Designing a minibinder against a DUF2170 family protein

The starting design is a 66-residue minibinder that lays its strands and first helix against a DUF2170 family protein from Pseudolysobacter antarcticus.

Target sequence: MSHPWNTESLNDALIAHIAETGEALQVHLLRGAEPVIEVICPEQGGLALHMTSSGVRIFVSTVLCHADSVTDRNAFNDACLRLNPINPLSNIGLQSTPSGDLYTVFGELSARSPLISIVEEIHVLAHNALQATDALRSYIH

Starting binder: SKAKKAWKRAEKLTEKLKKKYKKQGVKPEDISGFLQPRENDTVTLYFRAGDKVHVFKVSDNKIVEQ

Predicted structure:
Amino acid sequence: MSHPWNTESLNDALIAHIAETGEALQVHLLRGAEPVIEVICPEQGGLALHMTSSGVRIFVSTVLCHADSVTDRNAFNDACLRLNPINPLSNIGLQSTPSGDLYTVFGELSARSPLISIVEEIHVLAHNALQATDALRSYIH
Amino acid sequence: SKAKKAWKRAEKLTEKLKKKYKKQGVKPEDISGFLQPRENDTVTLYFRAGDKVHVFKVSDNKIVEQ
Repeated sequence: MSHPWNTESLNDALIAHIAETGEALQVHLLRGAEPVIEVICPEQGGLALHMTSSGVRIFVSTVLCHADSVTDRNAFNDACLRLNPINPLSNIGLQSTPSGDLYTVFGELSARSPLISIVEEIHVLAHNALQATDALRSYIH
Repeated sequence: SKAKKAWKRAEKLTEKLKKKYKKQGVKPEDISGFLQPRENDTVTLYFRAGDKVHVFKVSDNKIVEQ
């Protein structure tokens, strides 16, 4: 029976996986009341992803751009929506912050996912985020 | 708003800390800051320099290291 990952147990599993396999990922636990895993992907330009687990869902995300850097929001949103159905394991979304909106690339997995599926999500999401940045560059100033 | 002021204060703190650790010789790739907004108009800043993580609770008028 698979037990759900929480953020700390997922962090421990990722560290063990990297030590065992030599996989090119760097993992740091950002400890606090609500811990967060920072995952650095050296093979994807050193992109940083942030992961948490509620015990039900694992959330993985990275920032694409601040909404204020986009001059034609309607066209940009349309482009993002068109990319989502062709991006495996990830989507572009809009996250509110107190100082404005952030476009993010994010994914969700069951907290009961096998570790190998979570590792796949990390690599695919990082790749998709870089591809999205390149494809959407003309909208971002 | 209080939340917007807290967020901007956390951003300024992040930049100040980045400058501090760069002066101490920490490479830029080993320095990061991550901001999370909270429900009570505060922001949590997770600031990493090398293997060490510093956590700050930031409000519109106060910064408290955890």

No experiment backs what follows: the structures and the outcomes are all computed predictions.

The binder's strands cover the target's Leu30, Val36 and His50, using Phe34, Tyr46 and Val53. Nearby, binder Ser32 and Arg48 make polar contacts with target Glu38, and binder Arg38 lies against target Glu34. From the helix, Ala3, Lys4 and Trp7 rest on the target's Pro98 loop. All mutations are in the binder, and each variant is compared with its parent, the best design so far.

1. Lys4 lies against target Pro98. Does Lys4Gln gain or lose affinity? It is predicted to lose affinity, and the parent stays. The variant has no reliable placement on the target. Glutamine is long and polar but neutral, so lysine's charge may matter.

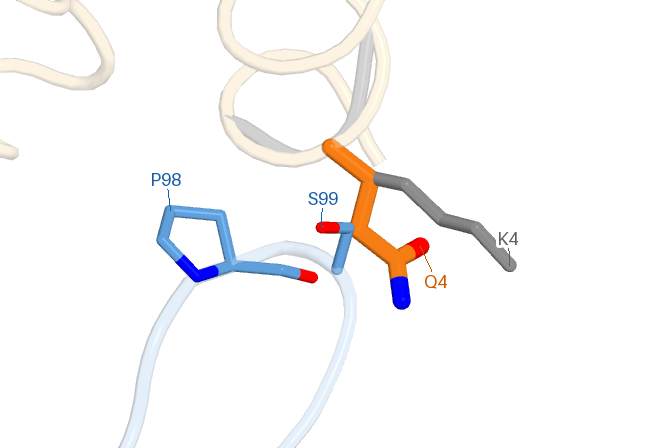
Lys4Gln laid onto the parent's pose near target Pro98 and Ser99, with the old side chain gray, the new one orange and target residues blue. Dashes in these pictures mark polar contacts in a single prediction; the text counts only contacts that most of the models share.

2. Ala3, also in the helix, touches target Pro98. How does Ala3Val alter recognition of the target? Predicted recognition improves, and this variant becomes the parent. Valine meets the same proline, perhaps covering more of its nonpolar ring.

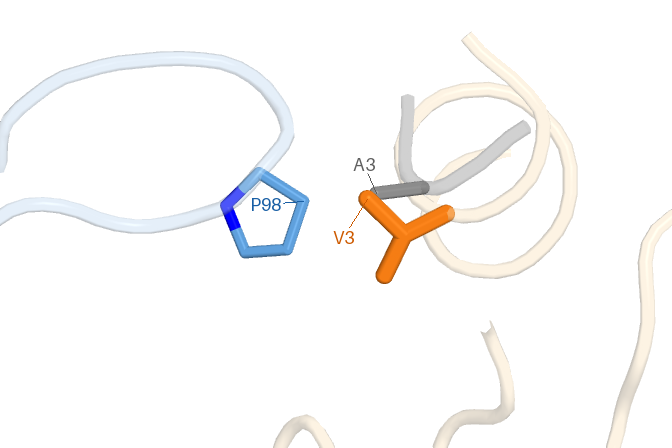
Ala3Val beside target Pro98.

3. In the first strand, Phe34 contacts target Leu30, Val36 and His50, while Glu39 has no lasting partner. Would you expect Phe34Tyr + Glu39Ala to destabilise the complex? No, it is predicted to be stabilised, and both mutations carry forward. Tyr34 keeps Val36 and His50, and binder Arg48 now reaches Leu30. Ala39 makes no steady contact. Keeping a ring while shedding a negative charge may suit this acidic target, but neither mutation can be credited alone.

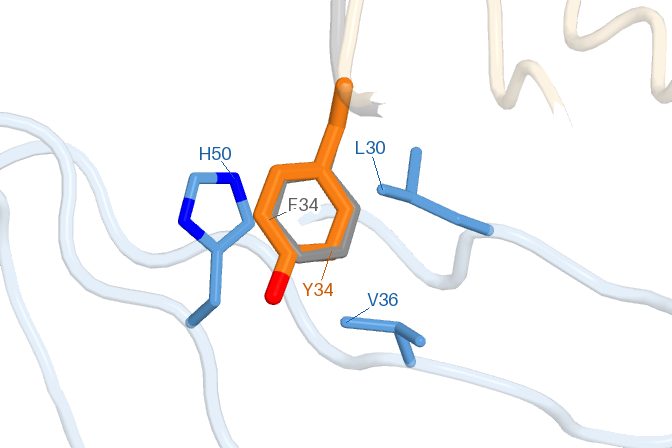
Phe34Tyr with target Leu30, Val36 and His50.

4. Pro37 rests on target Pro98. Tyr46, in the second strand, covers target Leu30 and Val36 and hydrogen-bonds to the backbone of target Glu34. Does Pro37Ser + Tyr46Trp gain or lose affinity? Predicted affinity drops sharply, so the parent stands. No convincing complex emerges. Serine gives up a nonpolar ring, and tryptophan is bulkier than tyrosine and lacks its hydroxyl; either could be responsible.

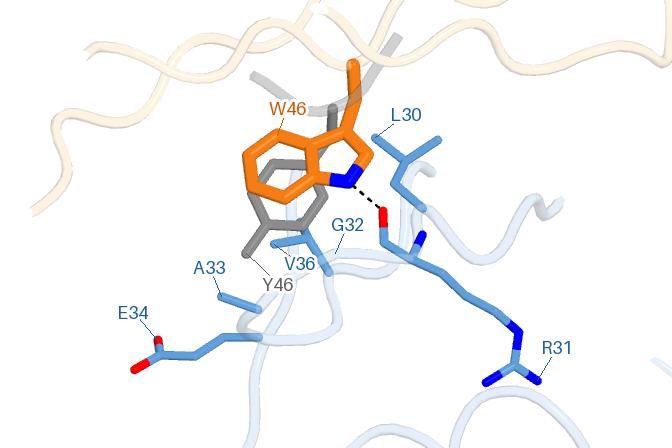
Tyr46Trp beside target Leu30 through Glu34, and Val36.

5. In the parent, Lys4 only grazes target Pro98, and Tyr34 sits on target Val36 and His50. What does Lys4Ile + Tyr34Glu do to recognition? It is predicted to worsen greatly, and both mutations are dropped. The binder's position becomes uncertain. A carboxylate is probably a poor match for this largely nonpolar patch, though the lost lysine may contribute.

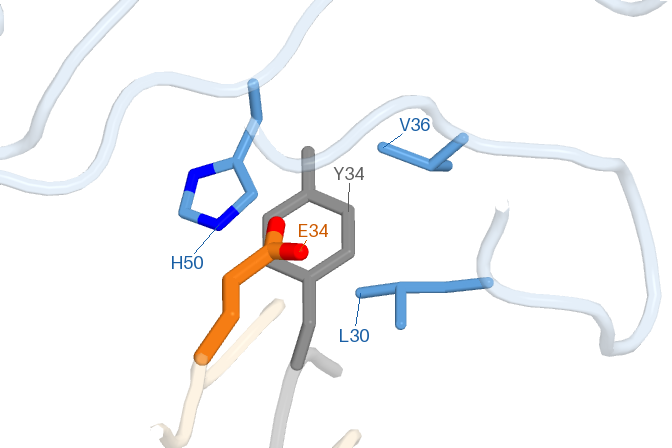
Tyr34Glu facing target Leu30, Val36 and His50.

6. Lys4 still just brushes target Pro98. Would Lys4Glu destabilise the complex? Yes, the prediction is less favorable, and lysine stays. Glu4 does lie against Pro98, so the contacts do not explain the loss. Together with the glutamine result, it suggests a preference for positive charge here.

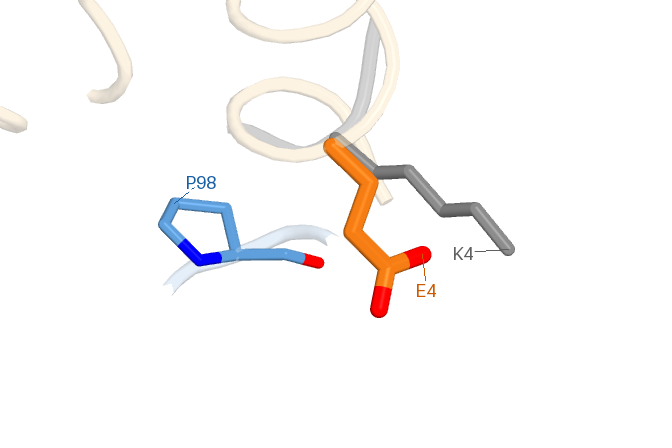
Lys4Glu next to target Pro98.

7. Tyr46 combines packing on target Leu30 and Val36 with its bond to the target Glu34 backbone. Does Tyr46Gln gain or lose affinity? It loses a great deal of predicted affinity and is set aside. Gln46 retains only Leu30. A flexible amide apparently cannot replace a rigid ring that both covers nonpolar surface and positions a hydroxyl.

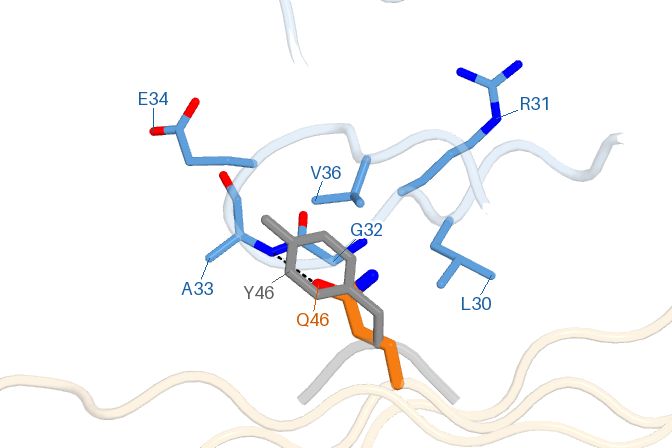
Tyr46Gln alongside target Leu30 through Glu34, and Val36.

8. Arg38 lies along target Glu34 and forms a salt bridge with it, while Tyr46 bonds to that residue's backbone and covers target Leu30 and Val36. How does Arg38His + Tyr46Ile alter recognition? Modelled recognition is far poorer, leaving the parent in place. His38 touches target Ala33, Ile46 touches target Leu30 and Gly32, and binder Val53 loses Leu30. Binder Gln36 gains hydrogen bonds to the backbone of target Ala33 and Glu34, but these seem not to repay the lost salt bridge and aromatic packing.

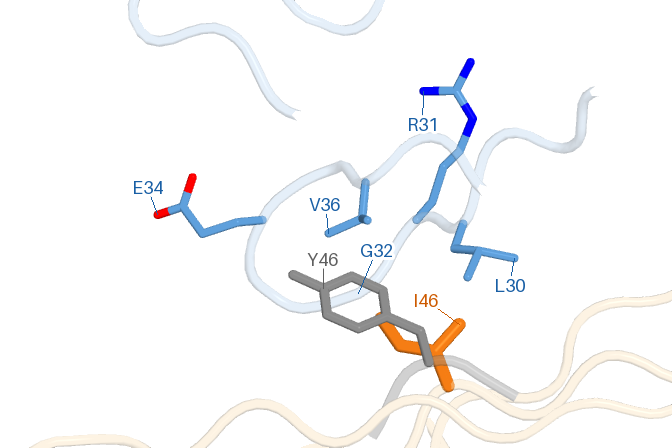
Tyr46Ile with target Leu30, Arg31, Gly32, Glu34 and Val36.

9. Val55, in the third strand, makes marginal contact with target Arg31. Would you expect Val55Asp to destabilise the complex? Yes, the predicted destabilisation is large, and valine is kept. The model finds no dependable binding arrangement. Despite the neighbouring arginine, aspartate may be repelled by backbone carbonyls, and it generally suits strands poorly.

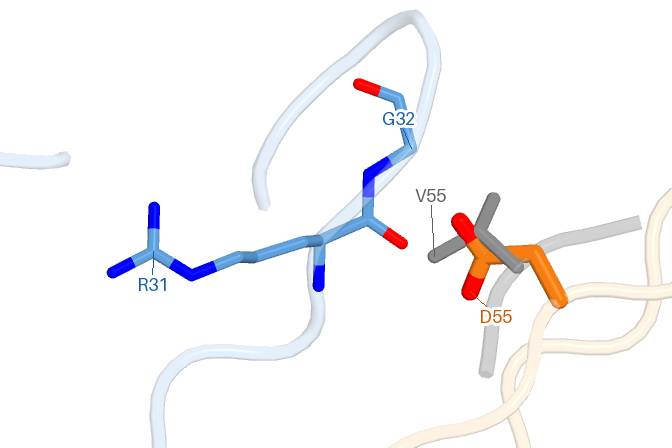
Val55Asp near target Arg31 and Gly32.

10. Arg38 both packs and pairs its charge with target Glu34. Does Arg38Lys gain or lose affinity? Computed affinity falls steeply, and arginine remains. Lysine preserves the salt bridge but loses the packing. Charge alone therefore looks insufficient; arginine's broad, flat guanidinium group may provide the fit.

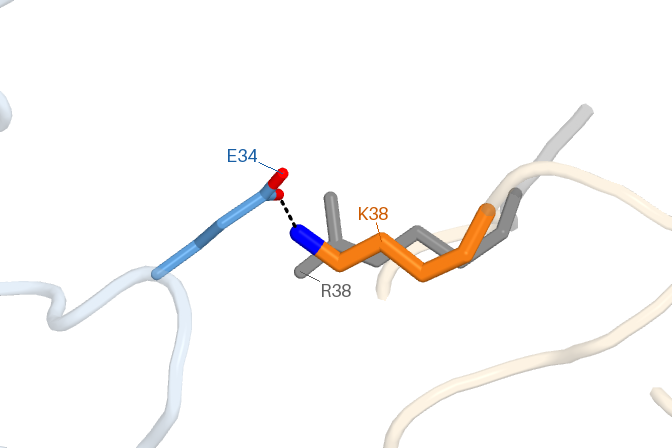
Arg38Lys opposite target Glu34.

11. Asp51, in a binder loop, scarcely reaches target His28. How does Asp51Gln affect recognition? It is predicted to become much worse, so the parent is retained. The variant cannot be placed with confidence. So faint a contact hardly explains this, and aspartate may instead help shape the binder's own turn.

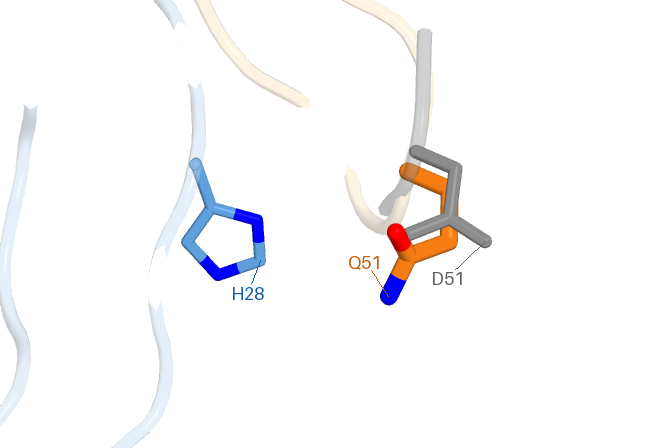
Asp51Gln near target His28.

12. Tyr34 rests on target Val36 and His50. Val53 contacts target Leu30 and makes a backbone hydrogen bond to target Arg31. Would Tyr34Gln + Val53Gly destabilise the complex? Yes, severely according to the prediction, and neither mutation is kept. No clear binding mode remains. Both remove nonpolar surface, and glycine may also loosen the strand, but their effects cannot be separated.

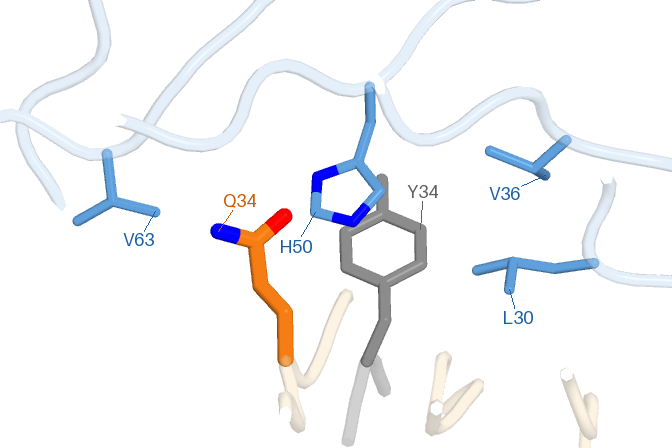
Tyr34Gln with target Leu30, Val36, His50 and Val63.

13. Arg38 supplies packing and a salt bridge at target Glu34. Does Arg38Phe gain or lose affinity? A large loss is predicted, and the parent holds. The modelled complex is unreliable. Phenylalanine is flat but cannot pair with a carboxylate, so this site seems to need arginine's shape and charge together.

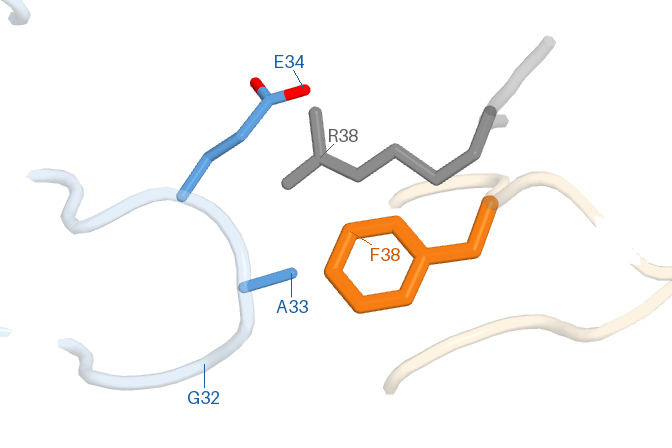
Arg38Phe beside target Gly32, Ala33 and Glu34.

14. Val55 sits at the fringe of target Arg31. How does Val55Thr alter recognition? Recognition is predicted to improve, making this the new parent. Thr55 hydrogen-bonds to the Arg31 backbone, although binder Arg48 no longer touches target Leu30. Threonine keeps valine's strand-friendly branching and adds a neutral hydrogen-bond donor, which could explain why it fares better than aspartate.

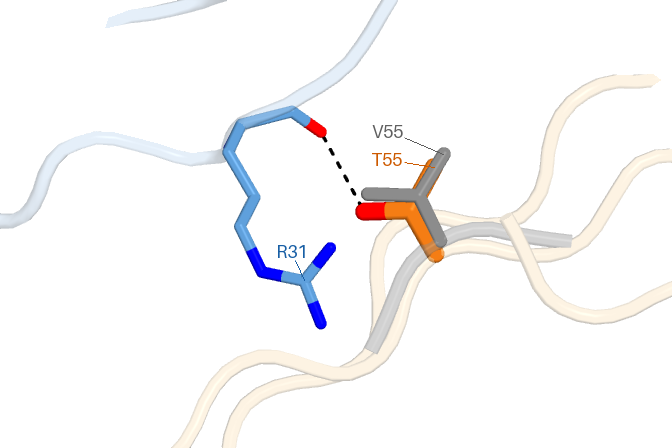
Val55Thr next to target Arg31.

15. In this parent, Tyr34 covers target Leu30, Val36 and His50, and Arg38 retains its packing and salt bridge with target Glu34. Would you expect Tyr34Asp + Arg38Lys to destabilise the complex? Yes, it is predicted to be far less stable, and the variant is discarded. Its docking is uncertain. Lysine was already costly alone, so the added effect of putting aspartate on the nonpolar patch is unknown.

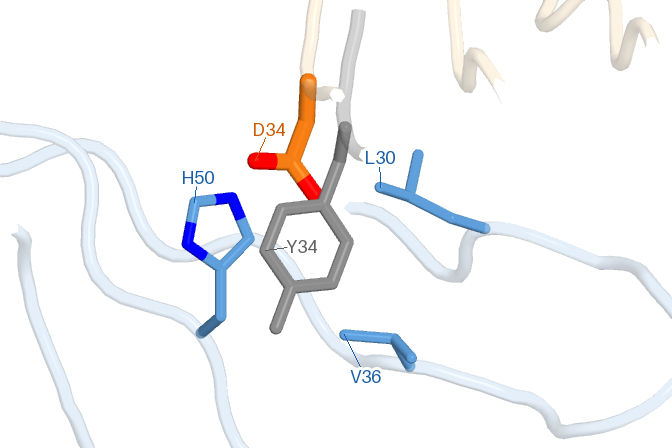
Tyr34Asp facing target Leu30, Val36 and His50.

16. Trp7 spans target Thr97, Pro98 and Ser99 and hydrogen-bonds to Ser99, while Thr55 bonds to the target Arg31 backbone. Does Trp7Ile + Thr55Val gain or lose affinity? Predicted affinity is much lower, so the parent stays. No trustworthy pose results. Neither new side chain can form a hydrogen bond, and isoleucine offers less surface than tryptophan, so both changes may contribute.

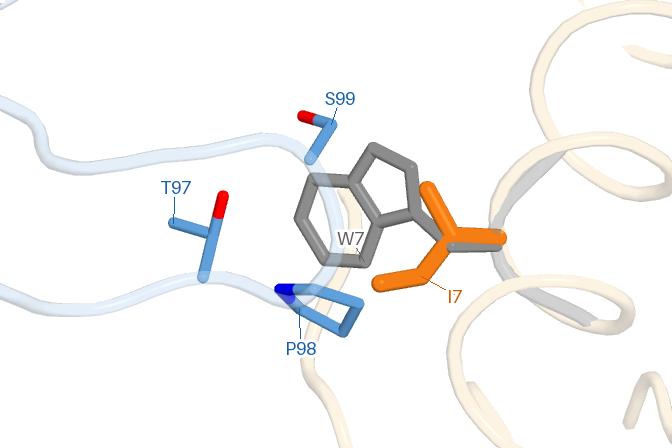
Trp7Ile laid onto the parent's pose at target Thr97, Pro98 and Ser99.

17. Val3 leans on target Pro98. How does Val3Ala alter recognition? Predicted recognition is essentially unchanged, and the parent keeps valine. Alanine still touches Pro98, so valine's earlier advantage may be modest or depend on the rest of the design.

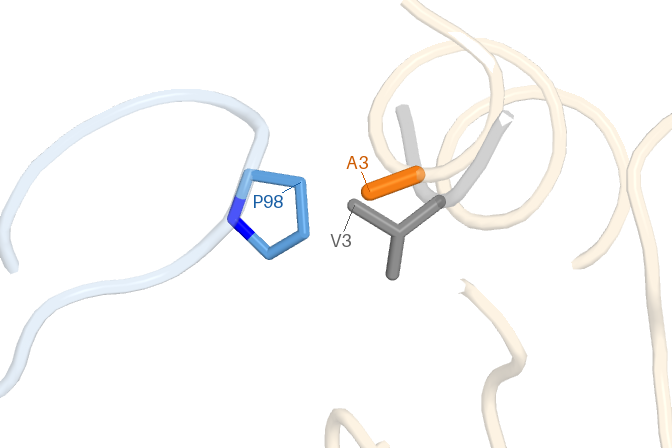
Val3Ala beside target Pro98.

The best design is the one from variant 14, carrying Ala3Val + Phe34Tyr + Glu39Ala + Val55Thr. It is predicted to bind far better than the starting design, with a confidently modelled interface.

Final binder: SKVKKAWKRAEKLTEKLKKKYKKQGVKPEDISGYLQPRANDTVTLYFRAGDKVHTFKVSDNKIVEQ

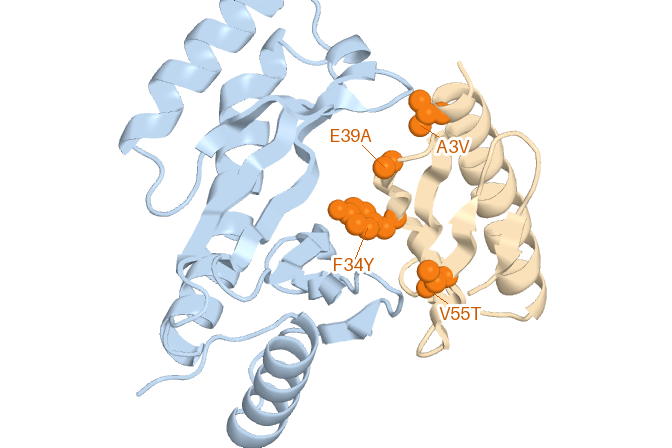
The whole final complex, with the target pale blue, the binder pale orange and side chains that differ from the start as orange spheres.

What does this target want from a binder? The predictions favor aromatic residues at binder positions 34 and 46, supported by Val53, over the target's Leu30, Val36 and His50 patch, with tyrosine at 46 also bonding to the target backbone. Around that patch they favor arginine at 38 for target Glu34 and threonine at 55 for the target Arg31 backbone. Binder Ser32 and Arg48 engage target Glu38, though neither was varied. At the target's Pro98 loop, the preferred design has Trp7, Pro37 and a small nonpolar residue at 3.

The predictions argue against glutamine at 46, aspartate at 55, lysine or phenylalanine at 38, and replacing Lys4 or Asp51 merely because their contacts look slight. Acidic or amide side chains at 34 also look unfavorable, although they were tried only alongside other mutations.